Interviewer: An aspartate sits on a helix between an arginine and a tyrosine, at one side of the site on our target, a DUF2087 domain-containing protein from Bacillota. The binder is an antibody Fv.

The target sequence is: MKNKNLDAFYQKMPFHIHQIPRKQEPRYMILTLAAAQLPDQELSEQELNAILKPMYEDFVELRRYLVDYGLLTRSRDGSCYHVVCPDLN

The starting binder is: VH: QVQLVQSGAEVKKPGASVKVSCKASGYTFTDHNINWMRQAPGQGLEWMGWITPDTGLTTYADKFQGRVTFTLDTSISTAYMELSRLRSDDTAVYYCARIFNGIRKRYIDKWGQGTLVTVSS VL: DVVMTQSPLSLPVTLGQPASISCRSSQSLLLRKGIYFLHWYLQKPGQSPQLLIYLASNRAWGVPDRFSGSGSGTDFTLKISRVEAEDVGVYYCMQNLGLTHTFGQGTKLEIK

Co-folded model of the target and the binder:
Amino acid sequence: MKNKNLDAFYQKMPFHIHQIPRKQEPRYMILTLAAAQLPDQELSEQELNAILKPMYEDFVELRRYLVDYGLLTRSRDGSCYHVVCPDLN
Amino acid sequence: QVQLVQSGAEVKKPGASVKVSCKASGYTFTDHNINWMRQAPGQGLEWMGWITPDTGLTTYADKFQGRVTFTLDTSISTAYMELSRLRSDDTAVYYCARIFNGIRKRYIDKWGQGTLVTVSS
Amino acid sequence: DVVMTQSPLSLPVTLGQPASISCRSSQSLLLRKGIYFLHWYLQKPGQSPQLLIYLASNRAWGVPDRFSGSGSGTDFTLKISRVEAEDVGVYYCMQNLGLTHTFGQGTKLEIK
């Protein structure tokens, strides 16, 4: 399946997720778009949360999904994060 | 030191289910995802999906969605794969494997020994 | 899904001679500058697969330096500078950049 209609789940400008999809494929696509918004640098949890908050109402859920899908790497003690996502543009 | 030890071989009839266990040791079980693959006799490796031991989140390959279930028992560092409505073409060696997750790194670094599941009438 | 295509599928080699295995992906495997989520595995006869090369060019711990990986984008190569008897088995490339993880068909290396 190519080019699923994702428009119902998010807006581009400013980037914001209305709903994280329940199906794994569109969910991963939305999460990849979110990860692409992140700077390619090490972030503290506080810095990361500040970036995620405008992206999604439950930014803690968003952060958890990003780590679970391997789009975001977290240190063992949770003190720092780094994006693991290809450049979409 | 990292080890993944799988349950023993199984013989099943068509229509039955099988549940394969994968016990991890030598690392913090919740730090790394578990991949499941299979290999039919004389064939290549086929990815079935993965599970995140931290949260239980699963991803299944489309071919197996609806027939496979991954579960965990974190208290004993064990992952499970259950495949239902077995057919003769499900005869294969089933593998669990650890996905190492690091900064800008993601790859399978350790495999279980495999579990032969034979489906025959 | 990302399709991984290996060539050759069968590779008979004389002991002590070099061997080369090609892997092509249907999409770029680039994560970021210089980092590709393409990995190589060897399955020796009767054994489970074992990691040889991760991230296109890094040898896993304990892998002899006669093994090397290279490539970029969609085209990757595994080379063995001098084939030894213990190198017999099936070689798989694998990608895990996306949601699904996909393997090449395998290349069976045999001693002539």
């Amino acid at each position: 399946m190519k080019n699923k209609n994702l428009d119902a789940f998010y807006q581009k400008m400013p980037f914001h997720i209305h709903q994280i999809p329940r199906k794994q494929e569109p969910r991963y696509m939305i999460l990849t778009l979110a990860a692409a918004q992140l700077p390619d640098q090490e972030l503290s949890e506080q810095e990361l949360n500040a970036i995620l908050k405008p992206m999604y109402e439950d930014f803690v859920e968003l952060r958890r999904y990003l780590v679970d899908y391997g789009l975001l790497t977290r240190s063992r003690d949770g003190s720092c994060y780094h994006v693991v996502c290809p450049d979409l543009n | 030191q990292v080890q993944l030890v799988q349950s023993g071989a199984e013989v099943k009839k068509p229509g039955a289910s099988v549940k394969v266990s994968c016990k991890a040791s030598g690392y913090t079980f919740t730090d790394h995802n578990i991949n499941w693959m299979r290999q039919a006799p004389g064939q290549g490796l086929e990815w079935m999906g993965w599970i995140t031991p931290d949260t239980g989140l699963t991803t299944y390959a489309d071919k197996f969605q609806g027939r496979v279930t991954f579960t965990l028992d974190t208290s004993i560092s064990t992952a499970y794969m259950e495949l239902s409505r077995l057919r003769s073409d499900d005869t294969a060696v089933y593998y669990c494997a650890r996905i190492f997750n690091g900064i800008r790194k993601r790859y399978i670094d350790k495999w279980g020994q495999g579990t032969l599941v034979t489906v025959s009438s | 899904d990302v399709v991984m295509t290996q060539s050759p599928l069968s590779l008979p080699v004389t002991l002590g001679q070099p061997a080369s295995i090609s892997c092509r992906s249907s999409q770029s495997l680039l994560l970021r500058k210089g980092i590709y989520f393409l990995h190589w595995y060897l399955q020796k006869p009767g054994q489970s697969p074992q990691l040889l090369i991760y991230l296109a060019s890094n040898r896993a711990w304990g892998v002899p330096d006669r093994f090397s990986g290279s490539g970029s984008g969609t085209d990757f190569t595994l080379k063995i500078s001098r084939v030894e008897a213990e190198d017999v088995g099936v070689y798989y490339c694998m990608q895990n950049l996306g949601l699904t993880h996909t393997f090449g068909q395998g290349t069976k290396l045999e001693i002539k």

Designer: Every structure and effect on binding here comes from computation rather than experiment. Binder residues carry HC or LC, for heavy or light chain, and unlabelled residues are the target's. Numbering is sequential along each chain. Each round is compared with the template, the best design so far.

Interviewer: HC Thr52 rests against Asp68, while HC Thr55 hydrogen-bonds to it and touches Arg64. Is HC Thr52→Val with HC Thr55→Ser an upgrade?

Designer: Yes, a predicted upgrade, and both enter the template. Valine keeps the Asp68 contact, and serine keeps just the hydrogen bond. A smaller hydroxyl side chain may fit more easily, but neither change is tested alone.

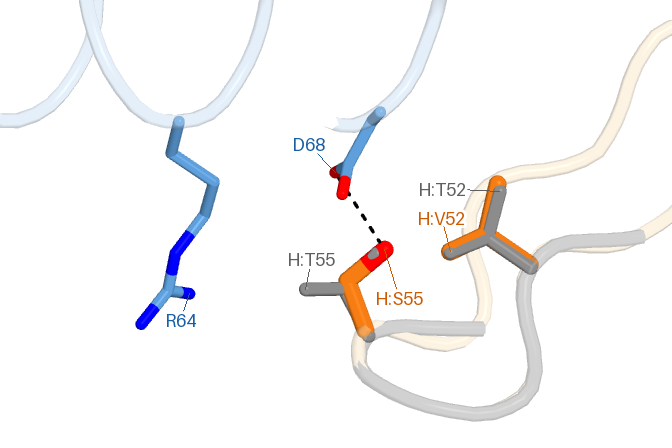
HC Thr52→Val and HC Thr55→Ser beside Arg64 and Asp68, with old side chains gray, new ones orange and target residues blue. Here and below, any dashes link polar atoms that lie close in one sampled model; the text follows the consensus of the predictions, so the two can differ.

Interviewer: HC Ser55 bonds to Asp68, and LC Leu31 touches Val84. Which way does binding move with HC Ser55→Tyr and LC Leu31→Val?

Designer: Downward, in the prediction. Valine still meets Val84, while tyrosine lies against Arg64 and Asp68 without the hydrogen bond, a plausible cost.

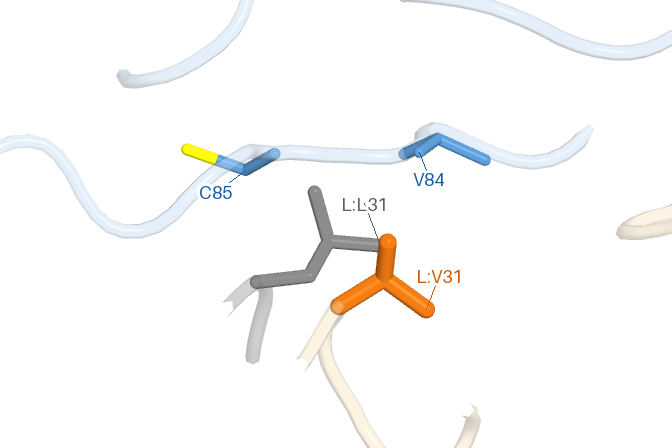
LC Leu31→Val beside Val84 and Cys85.

Interviewer: HC Leu57 contacts Tyr65, Asp68 and Tyr69, and HC Gly102 grazes Thr73. Do HC Leu57→Tyr and HC Gly102→Gln affect binding at all?

Designer: Yes, they greatly weaken predicted binding. The pose changes, with tyrosine missing Tyr65 and glutamine meeting Cys85. The original arrangement may lack room for the added bulk.

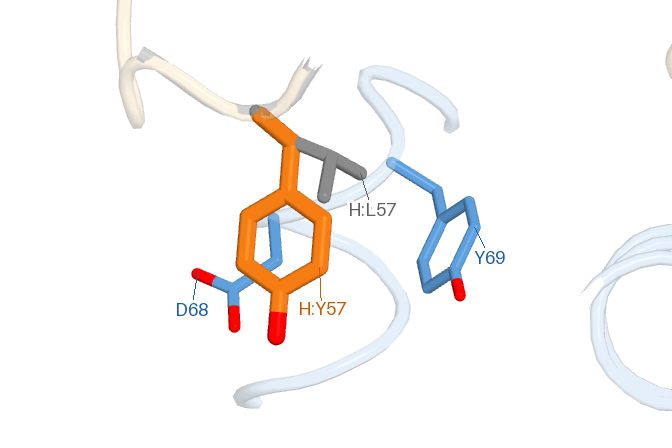
HC Leu57→Tyr near Asp68 and Tyr69, with the old binder laid onto the new pose.

Interviewer: HC Thr59 skims Gln24 and Tyr69, and HC Ile103 leans on His82. Should I worry about HC Thr59→Asn with HC Ile103→Val?

Designer: Yes, binding is predicted to worsen. Asparagine only brushes Gln24, valine keeps His82, and HC Leu57 loses Tyr65, suggesting a looser fit along the helix.

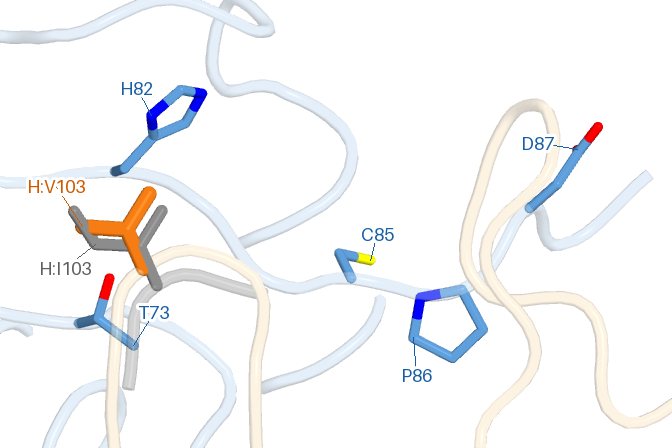
HC Ile103→Val with Thr73, His82 and Cys85.

Interviewer: LC Leu31 touches Val84, and LC Gly98 hardly reaches Tyr28. Would LC Leu31→Ile with LC Gly98→Leu strengthen the grip?

Designer: Yes, the modelled grip strengthens, and both are carried forward. Isoleucine covers Val84 and Cys85 while leucine reaches Pro86, probably burying more of this nonpolar loop. HC Ile103 also gains Arg74, Ser75 and Cys80.

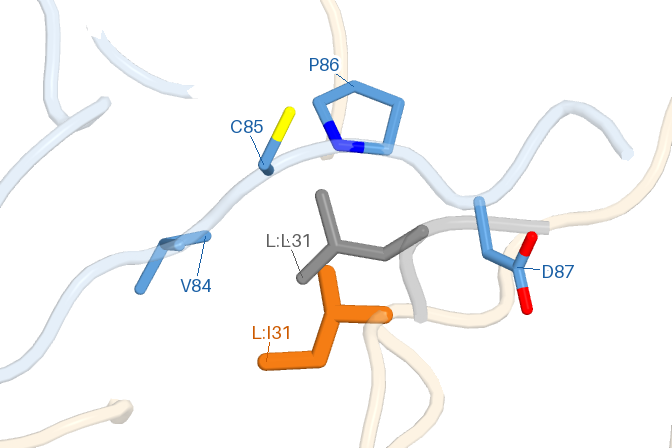
LC Leu31→Ile along the loop from Val84 to Asp87.

Interviewer: HC Ile103 now contacts Arg74, Ser75, Cys80, Tyr81 and His82, while HC Thr59 still skims Gln24 and Tyr69. Would HC Thr59→Arg with HC Ile103→Gln be preferred?

Designer: No, the template is predicted to bind far better. Arginine forms a salt bridge with Glu25, but glutamine merely grazes Thr73. The new charge pair seemingly cannot repay the lost packing.

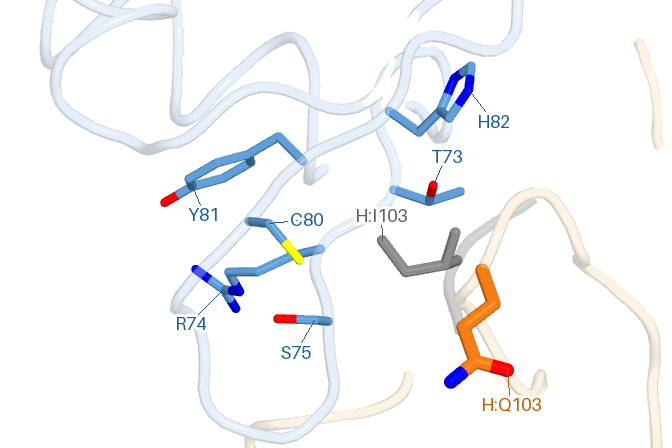
HC Ile103→Gln with Thr73, Arg74 and His82.

Interviewer: LC Ile31 covers Val84 and Cys85, and LC Leu98 meets Pro86. Is LC Ile31→Leu with LC Leu98→Arg an upgrade?

Designer: No, a large predicted downgrade. The new leucine adds Pro86 and a backbone hydrogen bond with Asp87, but arginine only brushes Tyr28, and HC Ile103 loses Arg74 and Ser75. Those packing losses may outweigh the gains.

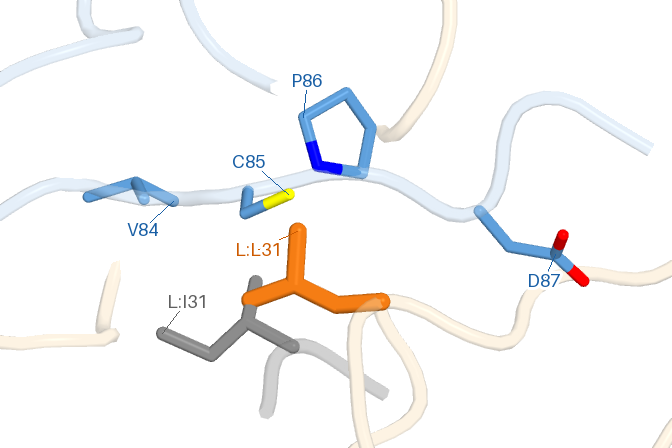
LC Ile31→Leu beside Val84, Cys85, Pro86 and Asp87.

Interviewer: HC Asp54 forms salt bridges with Arg64 and Arg74. Which way does binding go with HC Asp54→Glu plus LC Ile31→Leu, again at Val84 and Cys85?

Designer: Downward: computed binding deteriorates. Glutamate keeps only Arg74, perhaps being too long to sit between the arginines. Leucine makes the same additions as before, and HC Ile103 again sheds contacts, so either change could be responsible.

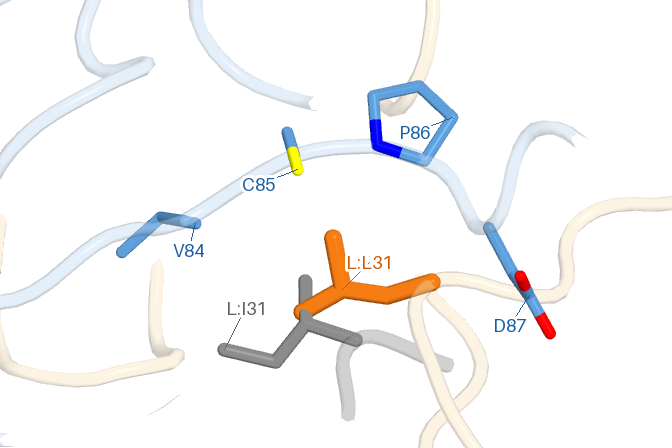
LC Ile31→Leu against the stretch from Val84 to Asp87.

Interviewer: HC Leu57 lies against Asp68 and Tyr69, and HC Ile103 against the patch around Arg74 and His82. Do HC Leu57→Trp and HC Ile103→Asn do anything?

Designer: Yes, they sharply weaken predicted binding. No reliable pose emerges, so contacts cannot explain it.

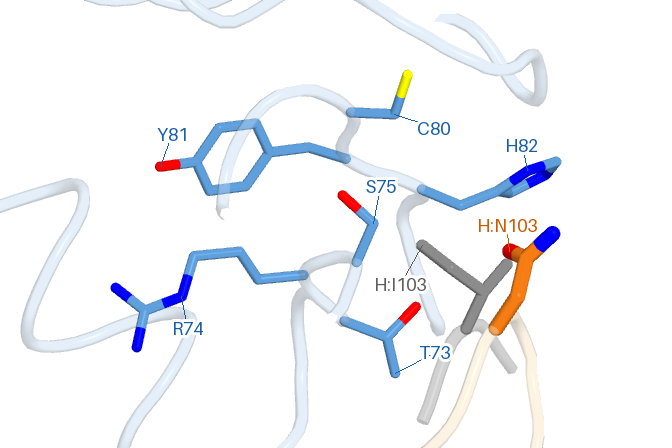
HC Ile103→Asn with Arg74, Cys80 and His82.

Interviewer: LC Leu98 rests on Pro86. Should I worry about LC Leu98→Gly alone?

Designer: Yes, binding is expected to worsen. Glycine gives up Pro86 and scarcely meets Tyr28. This isolates the leucine's benefit, which probably comes from covering the proline ring.

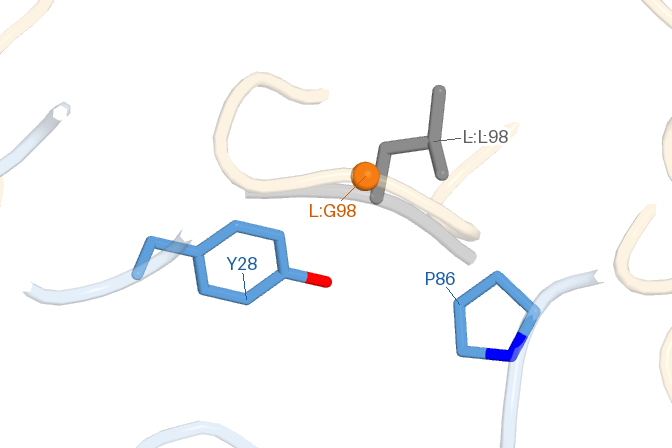
LC Leu98→Gly with Tyr28 and Pro86.

Interviewer: HC Ser55 hydrogen-bonds to Asp68. Would HC Ser55→Glu tighten the grip?

Designer: No, the modelled grip is much weaker. Glutamate pairs with Arg64 but brings negative charge close to Asp68, apparently trading a hydrogen bond for repulsion.

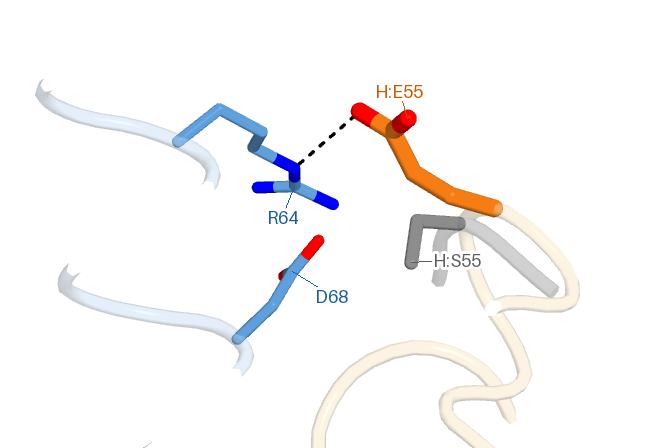
HC Ser55→Glu beside Arg64 and Asp68.

Interviewer: Would HC Ser55→Lys at that same Asp68 contact be preferred, together with LC Ser28→Asp, where the serine has no stable partner?

Designer: No, the prediction strongly favors the template. Lysine loses the Asp68 bond and sits against the similarly charged Arg64, while LC Asp28 finds no steady partner. With opposite charges so close together, this spot probably suits a neutral residue.

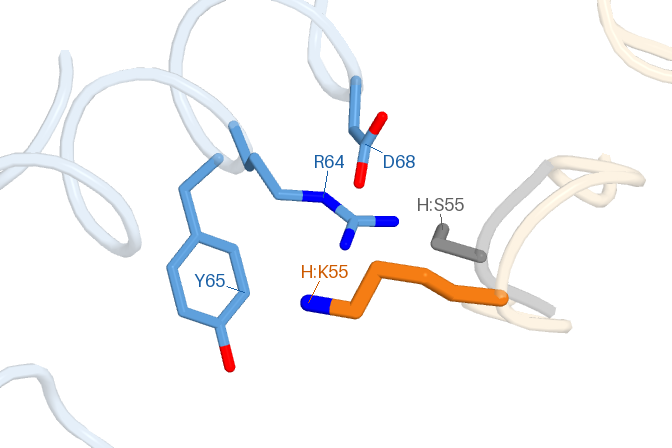
HC Ser55→Lys beside Arg64, Tyr65 and Asp68.

Interviewer: HC Ile103 touches Arg74, Ser75 and Cys80 through His82. Is HC Ile103→Trp an upgrade?

Designer: Yes, a computed upgrade, and it joins the template. Tryptophan keeps those contacts and adds Glu42 and Thr73, while HC Arg104 gains a salt bridge with Asp40. The broad ring likely covers these strands and their neighboring loops more fully.

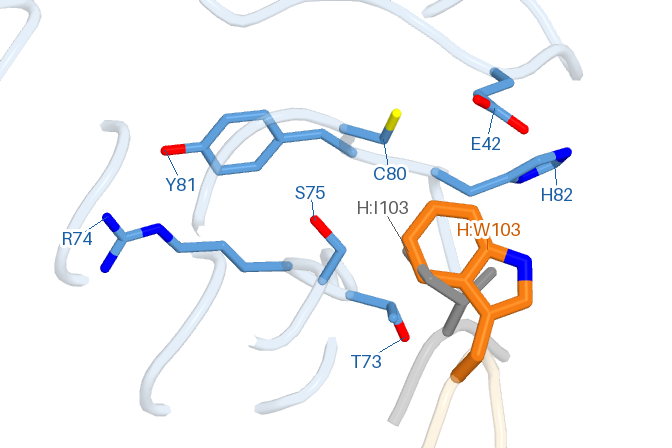
HC Ile103→Trp with Glu42, Thr73, Arg74 and His82.

Interviewer: LC Ile31 still covers Val84 and Cys85. Which direction does LC Ile31→Leu take binding by itself?

Designer: Steeply downward, in the model. Leucine adds Pro86, yet HC Trp103 loses Glu42, Thr73 and Arg74. Different branching here may shift how the whole Fv sits, so a local gain costs contacts elsewhere.

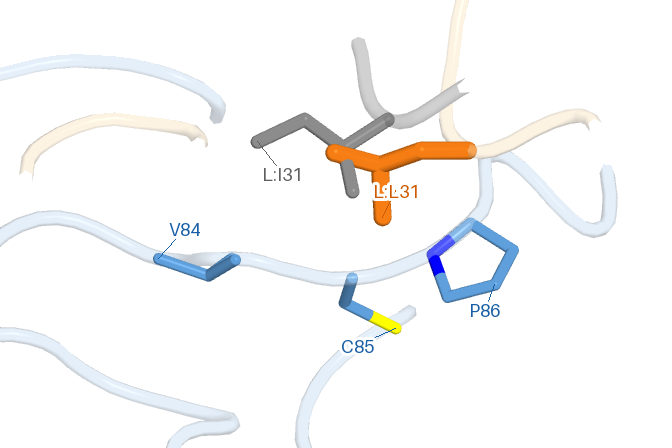
LC Ile31→Leu beside Val84, Cys85 and Pro86.

Interviewer: HC Asn101 grazes Arg76. HC Arg104 pairs with Asp40, hydrogen-bonds to Thr73 and His82, and touches Val84. Do HC Asn101→Trp and HC Arg104→Phe make any difference?

Designer: Yes, they weaken predicted binding. Tryptophan meets Gly70, and phenylalanine lies against Thr73 and His82, keeping the backbone bond to Thr73. Its ring cannot reproduce arginine's salt bridge or His82 hydrogen bond, which may explain the loss.

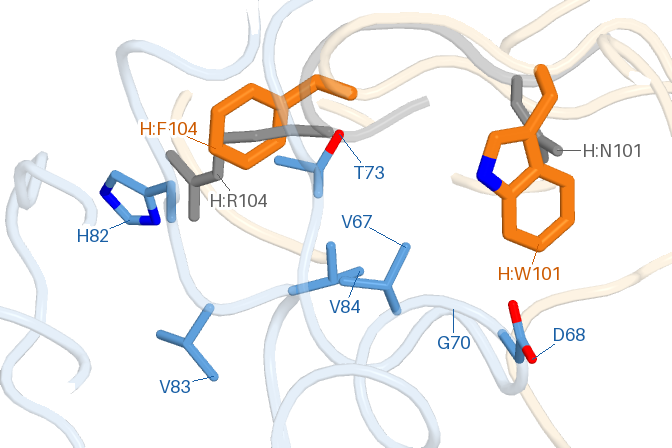
HC Asn101→Trp and HC Arg104→Phe with Gly70, Thr73, His82 and Val84.

Interviewer: HC Asp31 just reaches Arg76, and HC Ser55 bonds to Asp68. Should I worry about HC Asp31→Asn with HC Ser55→Ile?

Designer: Yes, binding is predicted to worsen greatly. Isoleucine has no hydroxyl to offer Asp68, but the pose is too uncertain to confirm that explanation.

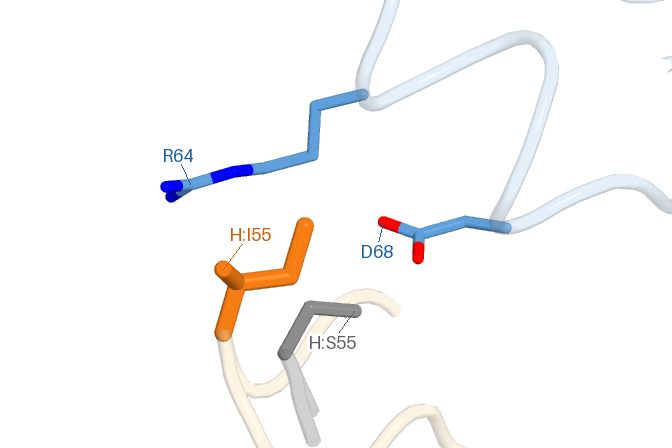
HC Ser55→Ile with Arg64 and Asp68.

Interviewer: HC Trp103 spans the patch around Arg74 and His82, and LC Leu98 meets Pro86. Would HC Trp103→Pro with LC Leu98→Gly be preferred?

Designer: No, the template is expected to bind far better. Proline only skims Thr73, and glycine Tyr28, presumably leaving both patches uncovered.

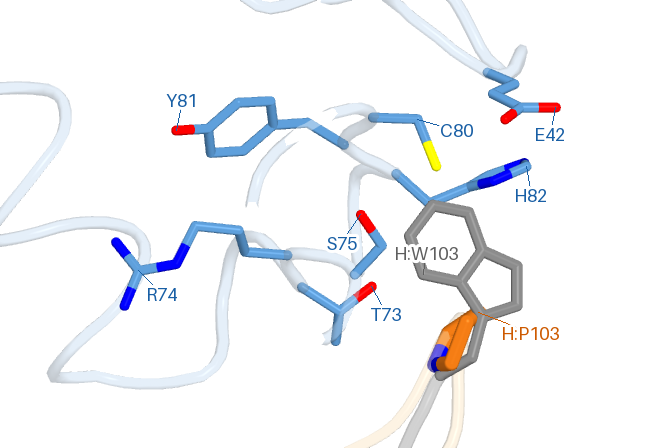
HC Trp103→Pro with Glu42, Thr73, Arg74 and His82.

Interviewer: Which design comes out best overall?

Designer: The one carrying HC Thr52→Val, HC Thr55→Ser, HC Ile103→Trp, LC Leu31→Ile and LC Gly98→Leu. Its interface is confidently modelled, and it is predicted to bind far better than the start.

Its sequence is: VH: QVQLVQSGAEVKKPGASVKVSCKASGYTFTDHNINWMRQAPGQGLEWMGWIVPDSGLTTYADKFQGRVTFTLDTSISTAYMELSRLRSDDTAVYYCARIFNGWRKRYIDKWGQGTLVTVSS VL: DVVMTQSPLSLPVTLGQPASISCRSSQSLLIRKGIYFLHWYLQKPGQSPQLLIYLASNRAWGVPDRFSGSGSGTDFTLKISRVEAEDVGVYYCMQNLLLTHTFGQGTKLEIK

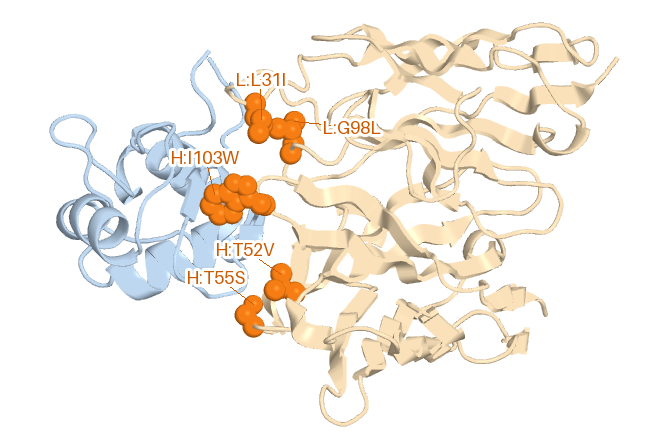
The whole final complex, with the target pale blue, the binder pale orange and side chains that differ from the start as orange spheres.

Interviewer: So what does this target want from a binder?

Designer: The predictions favor a broad aromatic ring at HC 103, over the patch around Arg74 and His82. Along the loop from Val84 to Pro86 they favor nonpolar side chains of particular shapes: isoleucine at LC 31 and leucine at LC 98. At Asp68 they favor a small, neutral hydrogen-bond donor, HC Ser55.

Paired changes give less direct support for HC Val52 and HC Leu57 against the helix, HC Asp54 near the arginines, and HC Arg104 opposite Asp40.

The predictions argue against charge or bulk at HC 55, leucine at LC 31 and glycine at LC 98, and more tentatively against large rings at HC 57 and small or polar residues at HC 103. They favor added contacts when the rest of the interface stays seated.